A binder for this site has to cover greasy side chains while also satisfying the charged and polar groups around them. The target is a STAS domain-containing protein from a Planctomycetales bacterium, and its site, mostly helical, mixes leucine, isoleucine and tryptophan with aspartate, serine and basic residues.

Target sequence: MKRRNVLDIDLLDDAIFVTPKQNIGSLMDLELRDACAELNKVVDDNQVRYAIVDLAHLNYFGSSVLDWMISLWKHVKLQNGGLALCNVSPVGMEILQTSNLDSRWTIAGTRAEALAKLRENEPADSE

The starting design is a helical minibinder of 65 residues: SLDAEIEAFLDFADRRIKDDPEAQEYAAPFREKLREAMRSGASARRRRRALFAYQRAFYKYRLDN

This is the structural model for those sequences.
């Protein structure tokens, strides 16, 4: 069975930018789980602390995508980091609000704003 | 449709927690209330409220555990 590429990934230092493609909503649970495991390996191998999920290509998203974002958030939280969302559509915001997730995650207009907000919550460095 | 959304979420949630007895116990009252709303032919408003209640509880459990 051919593997579908459903996430675009860009690394920058200790941050990862993850952009779900429109076809992510058609995945079976096993395919999404495998894509998530691959992403978690990249996070671990590169000591990523911050995950920015860019929702520019998803006007709406379902329960599986919400659950995947929770899993990613838990993963980076183990590294004392965090997850932020950007480019959230008005429909996407309603989905997050209905599920009470809009108060749990940083939400910004752009990738750069999202990362900057996550970095503002860092403890003072040792120097 | 609303009923298609309800069945999709029930199926998703059941698959997600099928091997997690603690999650199943937590979900049970919300799951049963949603299923009872479906069986009894409750209004669309009542079925939607039961769906949202289960969704909120499900994701809260996922966030906390």
């Amino acid at each position: 069975m051919k593997r579908r590429n459903v996430l675009d990934i860009d690394l920058l230092d200790d941050a990862i930018f993850v952009t779900p493609k429109q076809n992510i909503g058609s995945l079976m649970d096993l395919e999404l789980r495998d894509a998530c495991a691959e992403l978690n390996k990249v996070v671990d191998d590169n000591q990523v602390r911050y995950a920015i999920v860019d929702l520019a290509h998803l006007n709406y998203f379902g329960s599986s995508v919400l659950d995947w974002m929770i899993s990613l958030w838990k993963h980076v939280k183990l590294q004392n980091g965090g997850l932020a969302l950007c480019n959230v559509s008005p429909v996407g915001m309603e989905i997050l609000q209905t599920s009470n997730l809009d108060s749990r995650w940083t939400i910004a207009g752009t990738r750069a704003e999202a990362l900057a907000k996550l970095r503002e919550n860092e403890p003072a460095d040792s120097e | 449709s609303l009923d298609a959304e309800i069945e999709a979420f029930l199926d998703f949630a059941d698959r997600r927690i099928k091997d997690d007895p603690e999650a199943q116990e937590y979900a049970a009252p919300f799951r049963e209330k949603l299923r009872e709303a479906m069986r009894s032919g409750a209004s669309a408003r009542r079925r939607r409220r039961a769906l949202f209640a289960y969704q909120r509880a499900f994701y809260k459990y996922r966030l906390d555990n």

Every complex here is a model, and every binding outcome is a prediction drawn from it. Each step makes one or more swaps in the reference, the best binder so far.

Could R to Q at position 56 cost the binder some grip? This helix 3 arginine hydrogen-bonds to target N100 and the backbone of Q97 and T98, and rests against T98 and S99. Yes, the predicted grip loosens. Glutamine keeps only the T98 backbone bond, probably because it reaches less far.

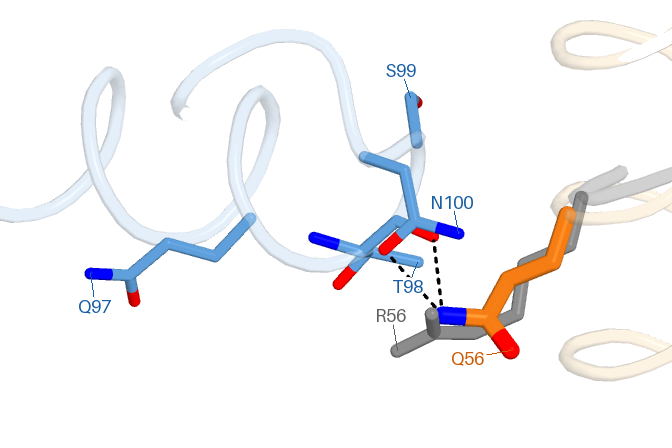
R to Q at 56 near target Q97 to N100, with the old side chain gray, the new one orange and target residues blue. Throughout, dashed lines are the polar contacts of just the one model drawn; only those that persist from model to model count as bonds in the text.

Does the binder hold less well with Q to I at position 55, a helix 3 residue that only grazes target T98? Yes, far less well in the prediction. No reliable binding arrangement emerges, and so faint an original contact does not explain why.

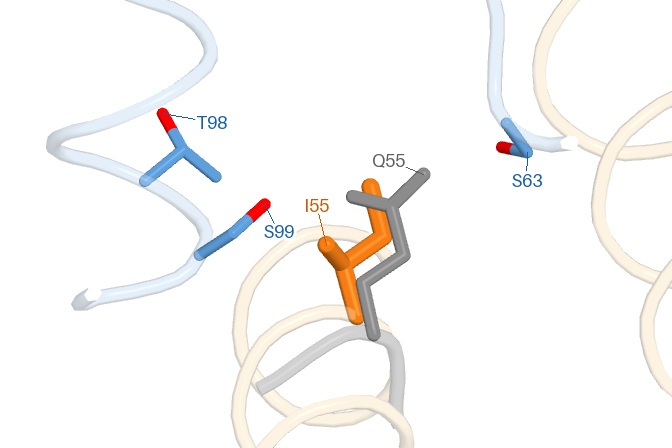
Q to I at 55 near target S63, T98 and S99.

Would L to M at position 63 make the complex more or less stable? The leucine, late in helix 3, sits against target I70, W73, L101 and R104. More stable, the model predicts, and this becomes the reference. Methionine keeps those partners and adds W105, suggesting that its longer, flexible chain fills the hydrophobic pocket better.

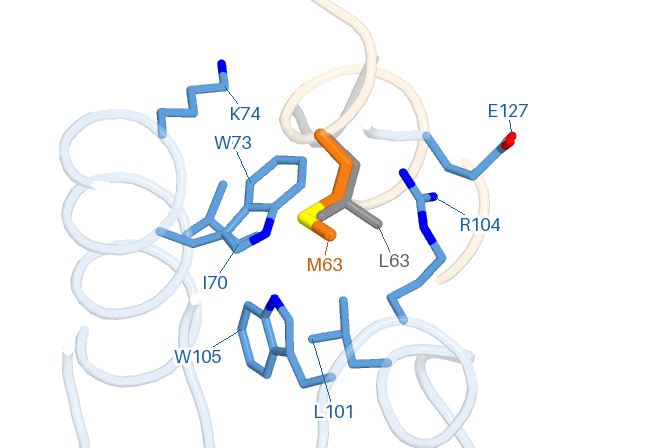
L to M at 63 among target I70, W73, L101, R104 and W105.

Would R to E at position 56, M to L at 63 and D to E at 64 improve our hit? Binder R56 meets target T98 to N100, M63 fills the pocket, and D64 forms a salt bridge with target R104. No, a large predicted setback. The model finds no convincing complex, and the blame cannot be divided among three swaps.

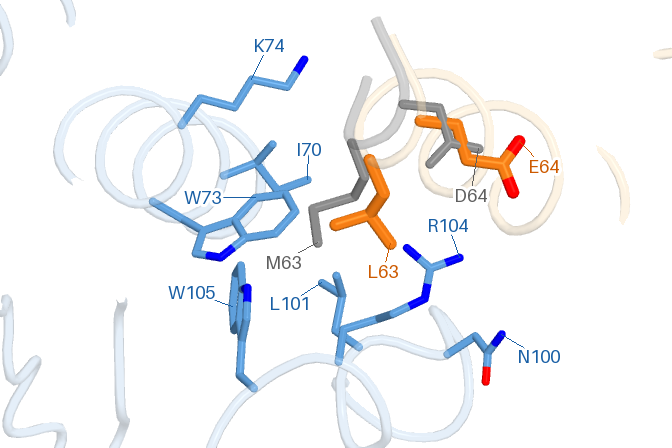
M to L at 63 and D to E at 64 near target W73, R104 and W105.

How does R to E at position 62 change binding? This helix 3 arginine pairs with target D67, lies against I70, and hydrogen-bonds to S71 and the D67 backbone. It also makes a backbone hydrogen bond with K74, despite their like charges. Predicted binding erodes sharply, with no dependable placement left. Glutamate likely turns attraction to D67 into repulsion.

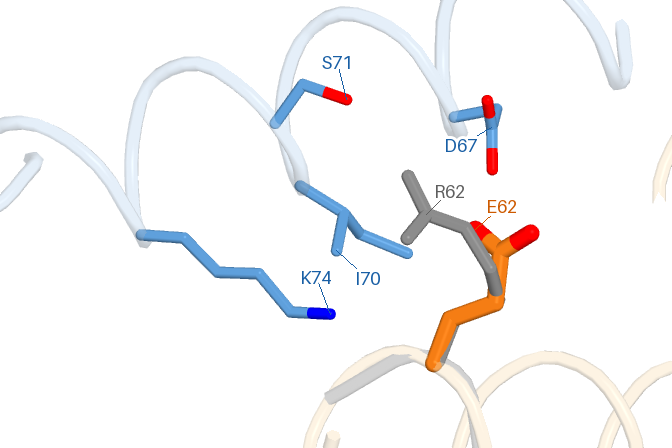
R to E at 62, overlaid on the earlier pose, near target D67, I70, S71 and K74.

Good or bad for binding: F to T at position 52 with R to Q at 56? Binder F52, in helix 3, leans on target T98, while R56 bonds to the T98 backbone and touches S99 and N100. Good, by prediction, and both swaps enter the reference. Threonine hardly reaches T98, glutamine keeps arginine's contacts, and binder R62 loses its bond to the D67 backbone. These contacts do not explain the gain, but Q56 fared worse in step 1, so its surroundings seem to matter.

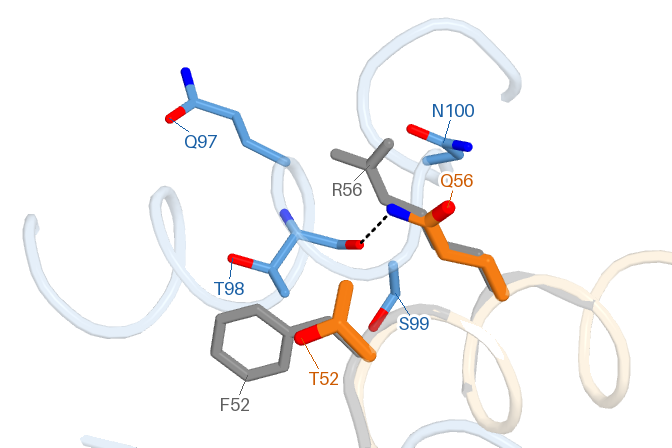
F to T at 52 and R to Q at 56 beside target Q97 to N100.

Could A to P at position 50 with Y to F at 59 weaken the hold? Both are in helix 3, where A50 has no lasting target contact and Y59 hydrogen-bonds to target S63 and touches L66, I70 and S99. Yes, the modelled hold weakens. Phenylalanine contacts S63, L66, D67 and I70 but loses the hydrogen bond and S99. Proline, still away from the target, may also strain the helix.

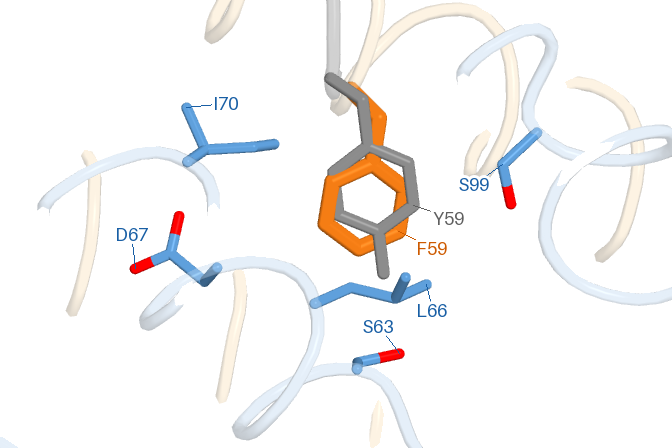
Y to F at 59 near target S63, L66, D67, I70 and S99.

Does a variant with F to K at position 9, R to N at 16 and M to F at 63 bind less well? In helix 1, F9 touches target S63 and R16 pairs with D67; binder M63 occupies the pocket. Yes, it is predicted to bind much less well, with no credible docking. Losing a ring, a salt bridge or methionine's fit could each contribute.

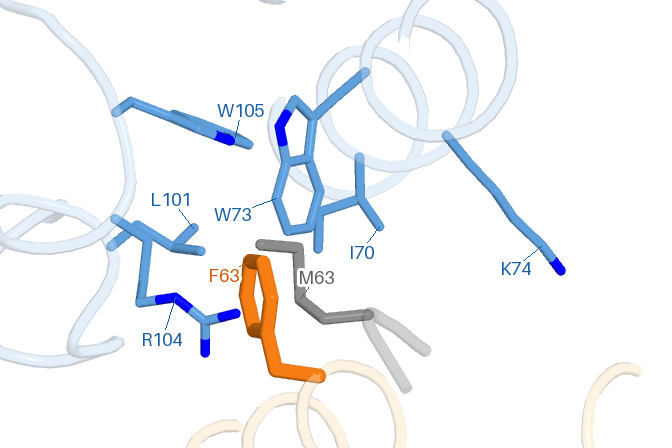
M to F at 63 among target I70, W73, L101, R104 and W105.

With M to Q at position 63, replacing the side chain that reaches target W73 and W105, is the complex more or less stable? Much less stable, as computed, and its geometry becomes uncertain. Glutamine is similar in length, but burying its polar amide among greasy residues is probably costly.

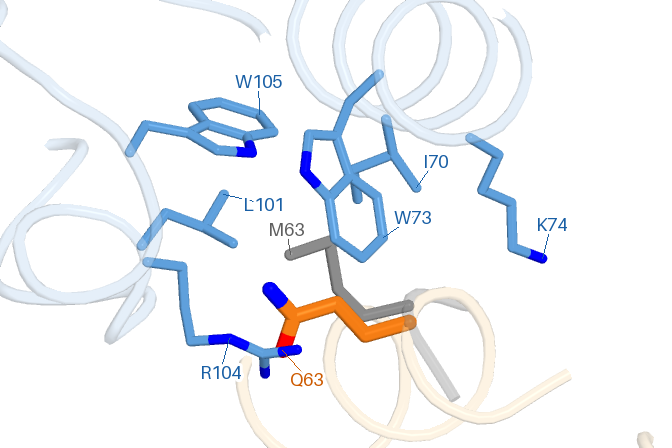
M to Q at 63, overlaid on the earlier pose, near target W73, L101 and W105.

Would F to Y at position 12, P to L at 29 and M to F at 63 give a better hit? Binder F12, in helix 1, covers target S63, S64 and D67; P29, in helix 2, makes no regular contact; M63 is in the pocket. No, the prediction is a major setback. Tyrosine adds a hydrogen bond to D67 and leucine stays clear, but F63 misses I70. Binder F9 leaves target S63, Q56 leaves S99, and K60 nears the like-charged target R104, hinting at a shifted fit.

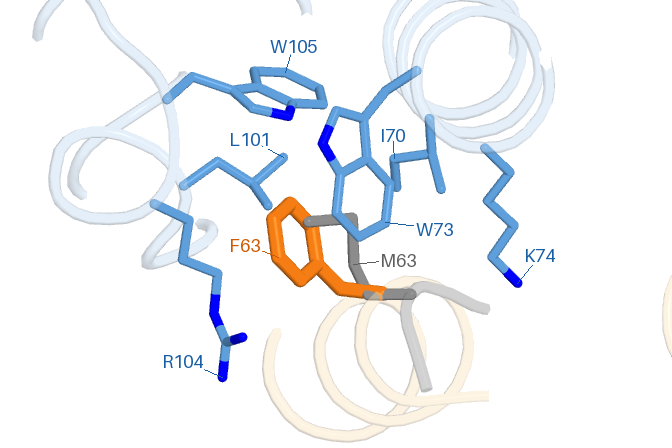
M to F at 63 near target I70, W73, R104 and W105.

What do F to H at position 12, R to Y at 15 and F to M at 58 do to binding? Binder F12 covers target S63, S64 and D67, R15 forms a salt bridge with target D29, and F58 skims D67. They erode predicted binding severely. Histidine and tyrosine only brush the target, methionine makes no sustained contact, and binder Y59 loses its bond to S63. Helix 1 has plausibly lost much of its footing.

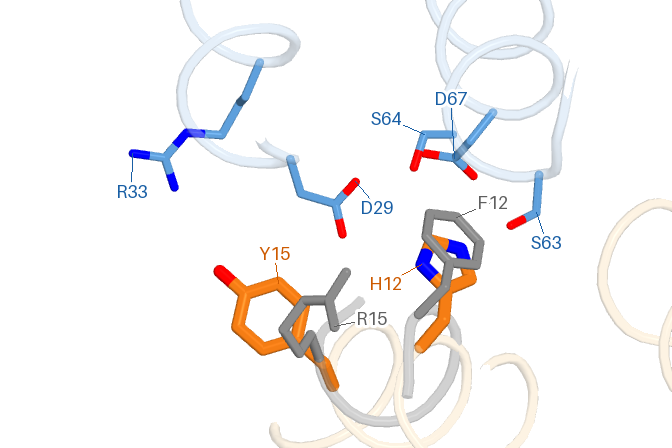
F to H at 12 and R to Y at 15 near target D29, R33, S63, S64 and D67.

Good or bad: F to Y at position 9, which touches target S63, with M to Q at 63 in the pocket? Very bad, the model says, and no trustworthy complex forms. Glutamine did this alone in step 9, so little can be learned about the tyrosine.

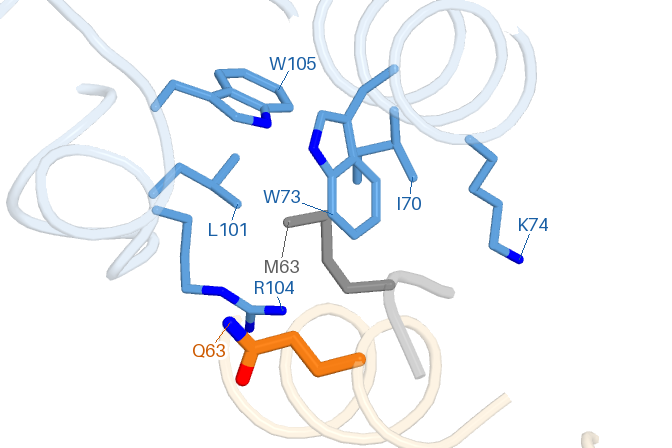
M to Q at 63, overlaid on the earlier pose, among target I70, W73 and W105.

Could F to L at position 9 alone, removing the ring against target S63, cost some grip? Yes, the expected grip slackens. The smaller leucine scarcely reaches S63, and lost packing seems to outweigh new bonds from binder Y59 and R62 to the target's backbone.

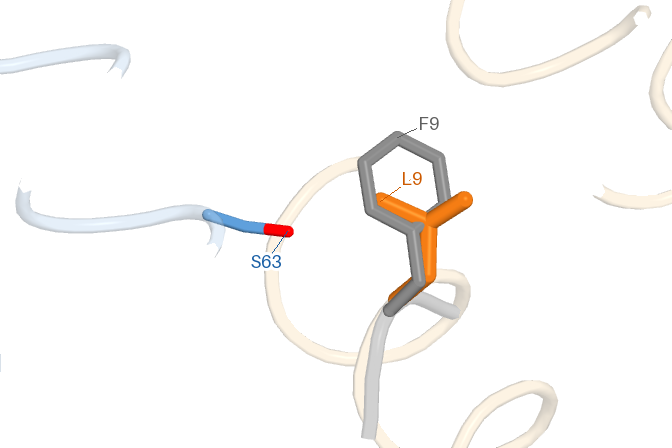
F to L at 9 beside target S63.

Is binding poorer with R to L at position 62 and M to Y at 63? The arginine engages target D67, I70, S71 and K74, and the methionine fills the pocket. Yes, far poorer by prediction, with no settled arrangement. Leucine cannot make the salt bridge, and tyrosine brings bulk and a hydroxyl to the pocket; either could be responsible.

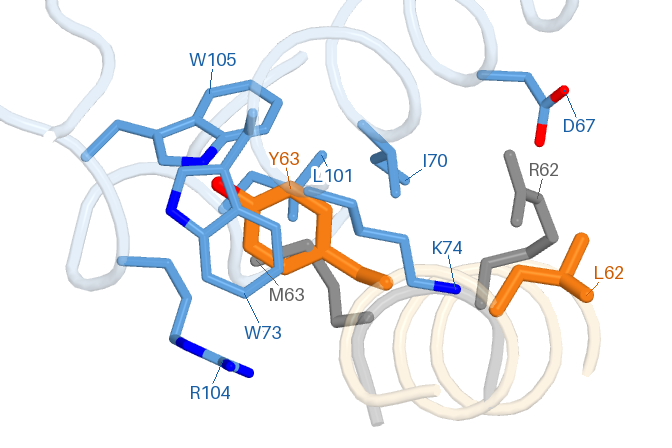
R to L at 62 and M to Y at 63, overlaid on the earlier pose, near target D67, I70 and W73.

Would M to F at position 63 alone, against target I70, W73, L101, R104 and W105, raise or lower stability? The modelled complex is less stable. Phenylalanine keeps all five partners and binder Y59 gains a bond to the S63 backbone, but binder K60 approaches target R104. The rigid ring may fit less comfortably, nudging like charges together.

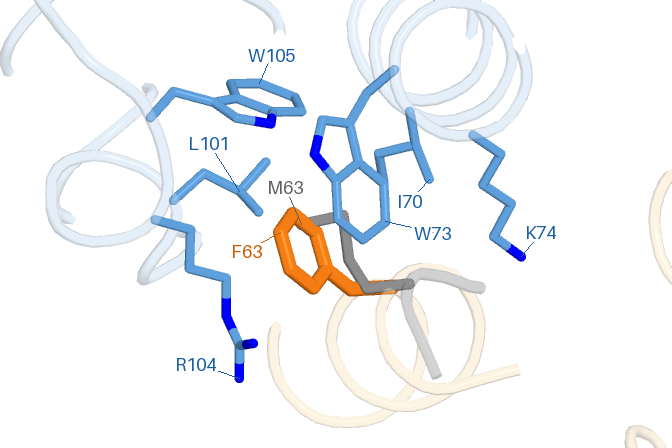
M to F at 63 surrounded by target I70, W73, L101, R104 and W105.

Would F to Y at position 12, over target S63, S64 and D67, with M to L at 63 in the pocket, improve the hit? No, a steep predicted decline. Tyrosine trades packing on D67 for a hydrogen bond, binder R62 now leans on D67, and leucine falls short of W105. Step 3 suggests that leucine accounts for some of the loss.

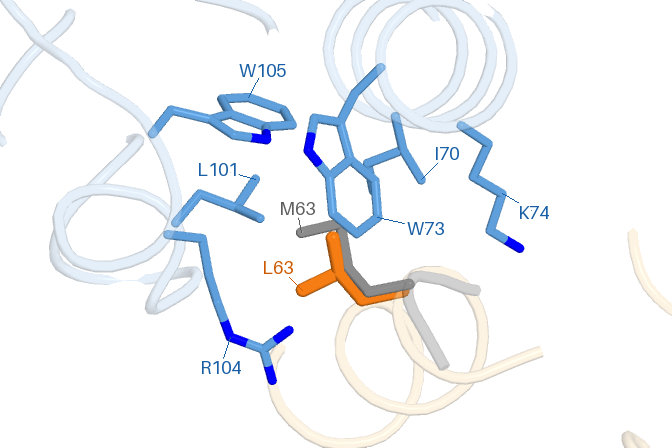
M to L at 63 near target I70, W73, L101 and W105.

How do E to D at position 22, Q to I at 55 and Y to W at 59 affect binding? Neither E22, in helix 2, nor Q55 stays in contact with the target; Y59 bonds to target S63 and touches L66, I70 and S99. They boost predicted binding, and all three join the reference. Tryptophan gives up the hydrogen bond but spans S63, L66, D67, I70 and S99. Isoleucine meets S99, aspartate stays clear, binder Q56 bonds to N100, and F9 leaves S63. Broader packing may explain the gain, though no swap is isolated and I55 alone fared poorly in step 2.

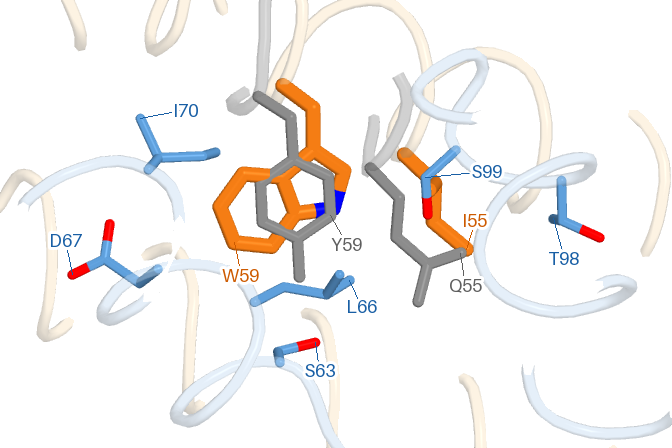
Q to I at 55 and Y to W at 59 near target S63, L66, D67, I70 and S99.

That variant is the best overall, predicted to bind far better than the start through a confidently modelled interface: SLDAEIEAFLDFADRRIKDDPDAQEYAAPFREKLREAMRSGASARRRRRALTAYIQAFWKYRMDN

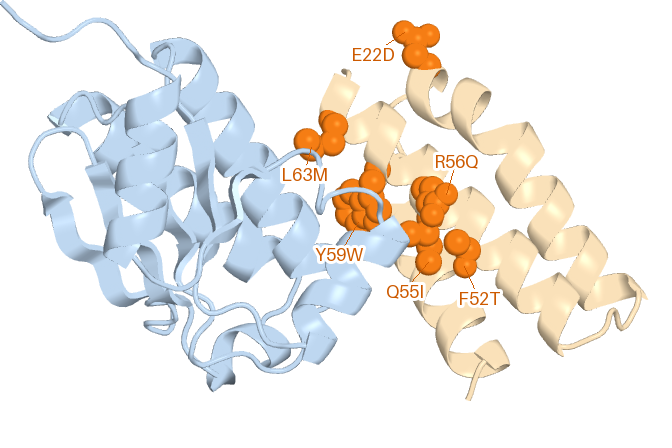
The final complex, with the target pale blue, the binder pale orange and side chains changed from the start as orange spheres.

The predictions favor a flexible hydrophobic side chain at binder position 63, with methionine reaching target W105, and a large aromatic at 59 over L66 and I70. They favor keeping the charge pairs: binder R62 and R16 with target D67, R15 with D29, and D64 with R104, though only R62 is tested alone. Phenylalanine is the best choice seen at 12 and at 9, even though F9 ends up out of contact. Along target T98 to N100, binder T52, I55 and Q56 help only as parts of combinations. The models argue against a polar or aromatic residue at 63, an acid at 62, and assuming that a swap behaves the same in every background.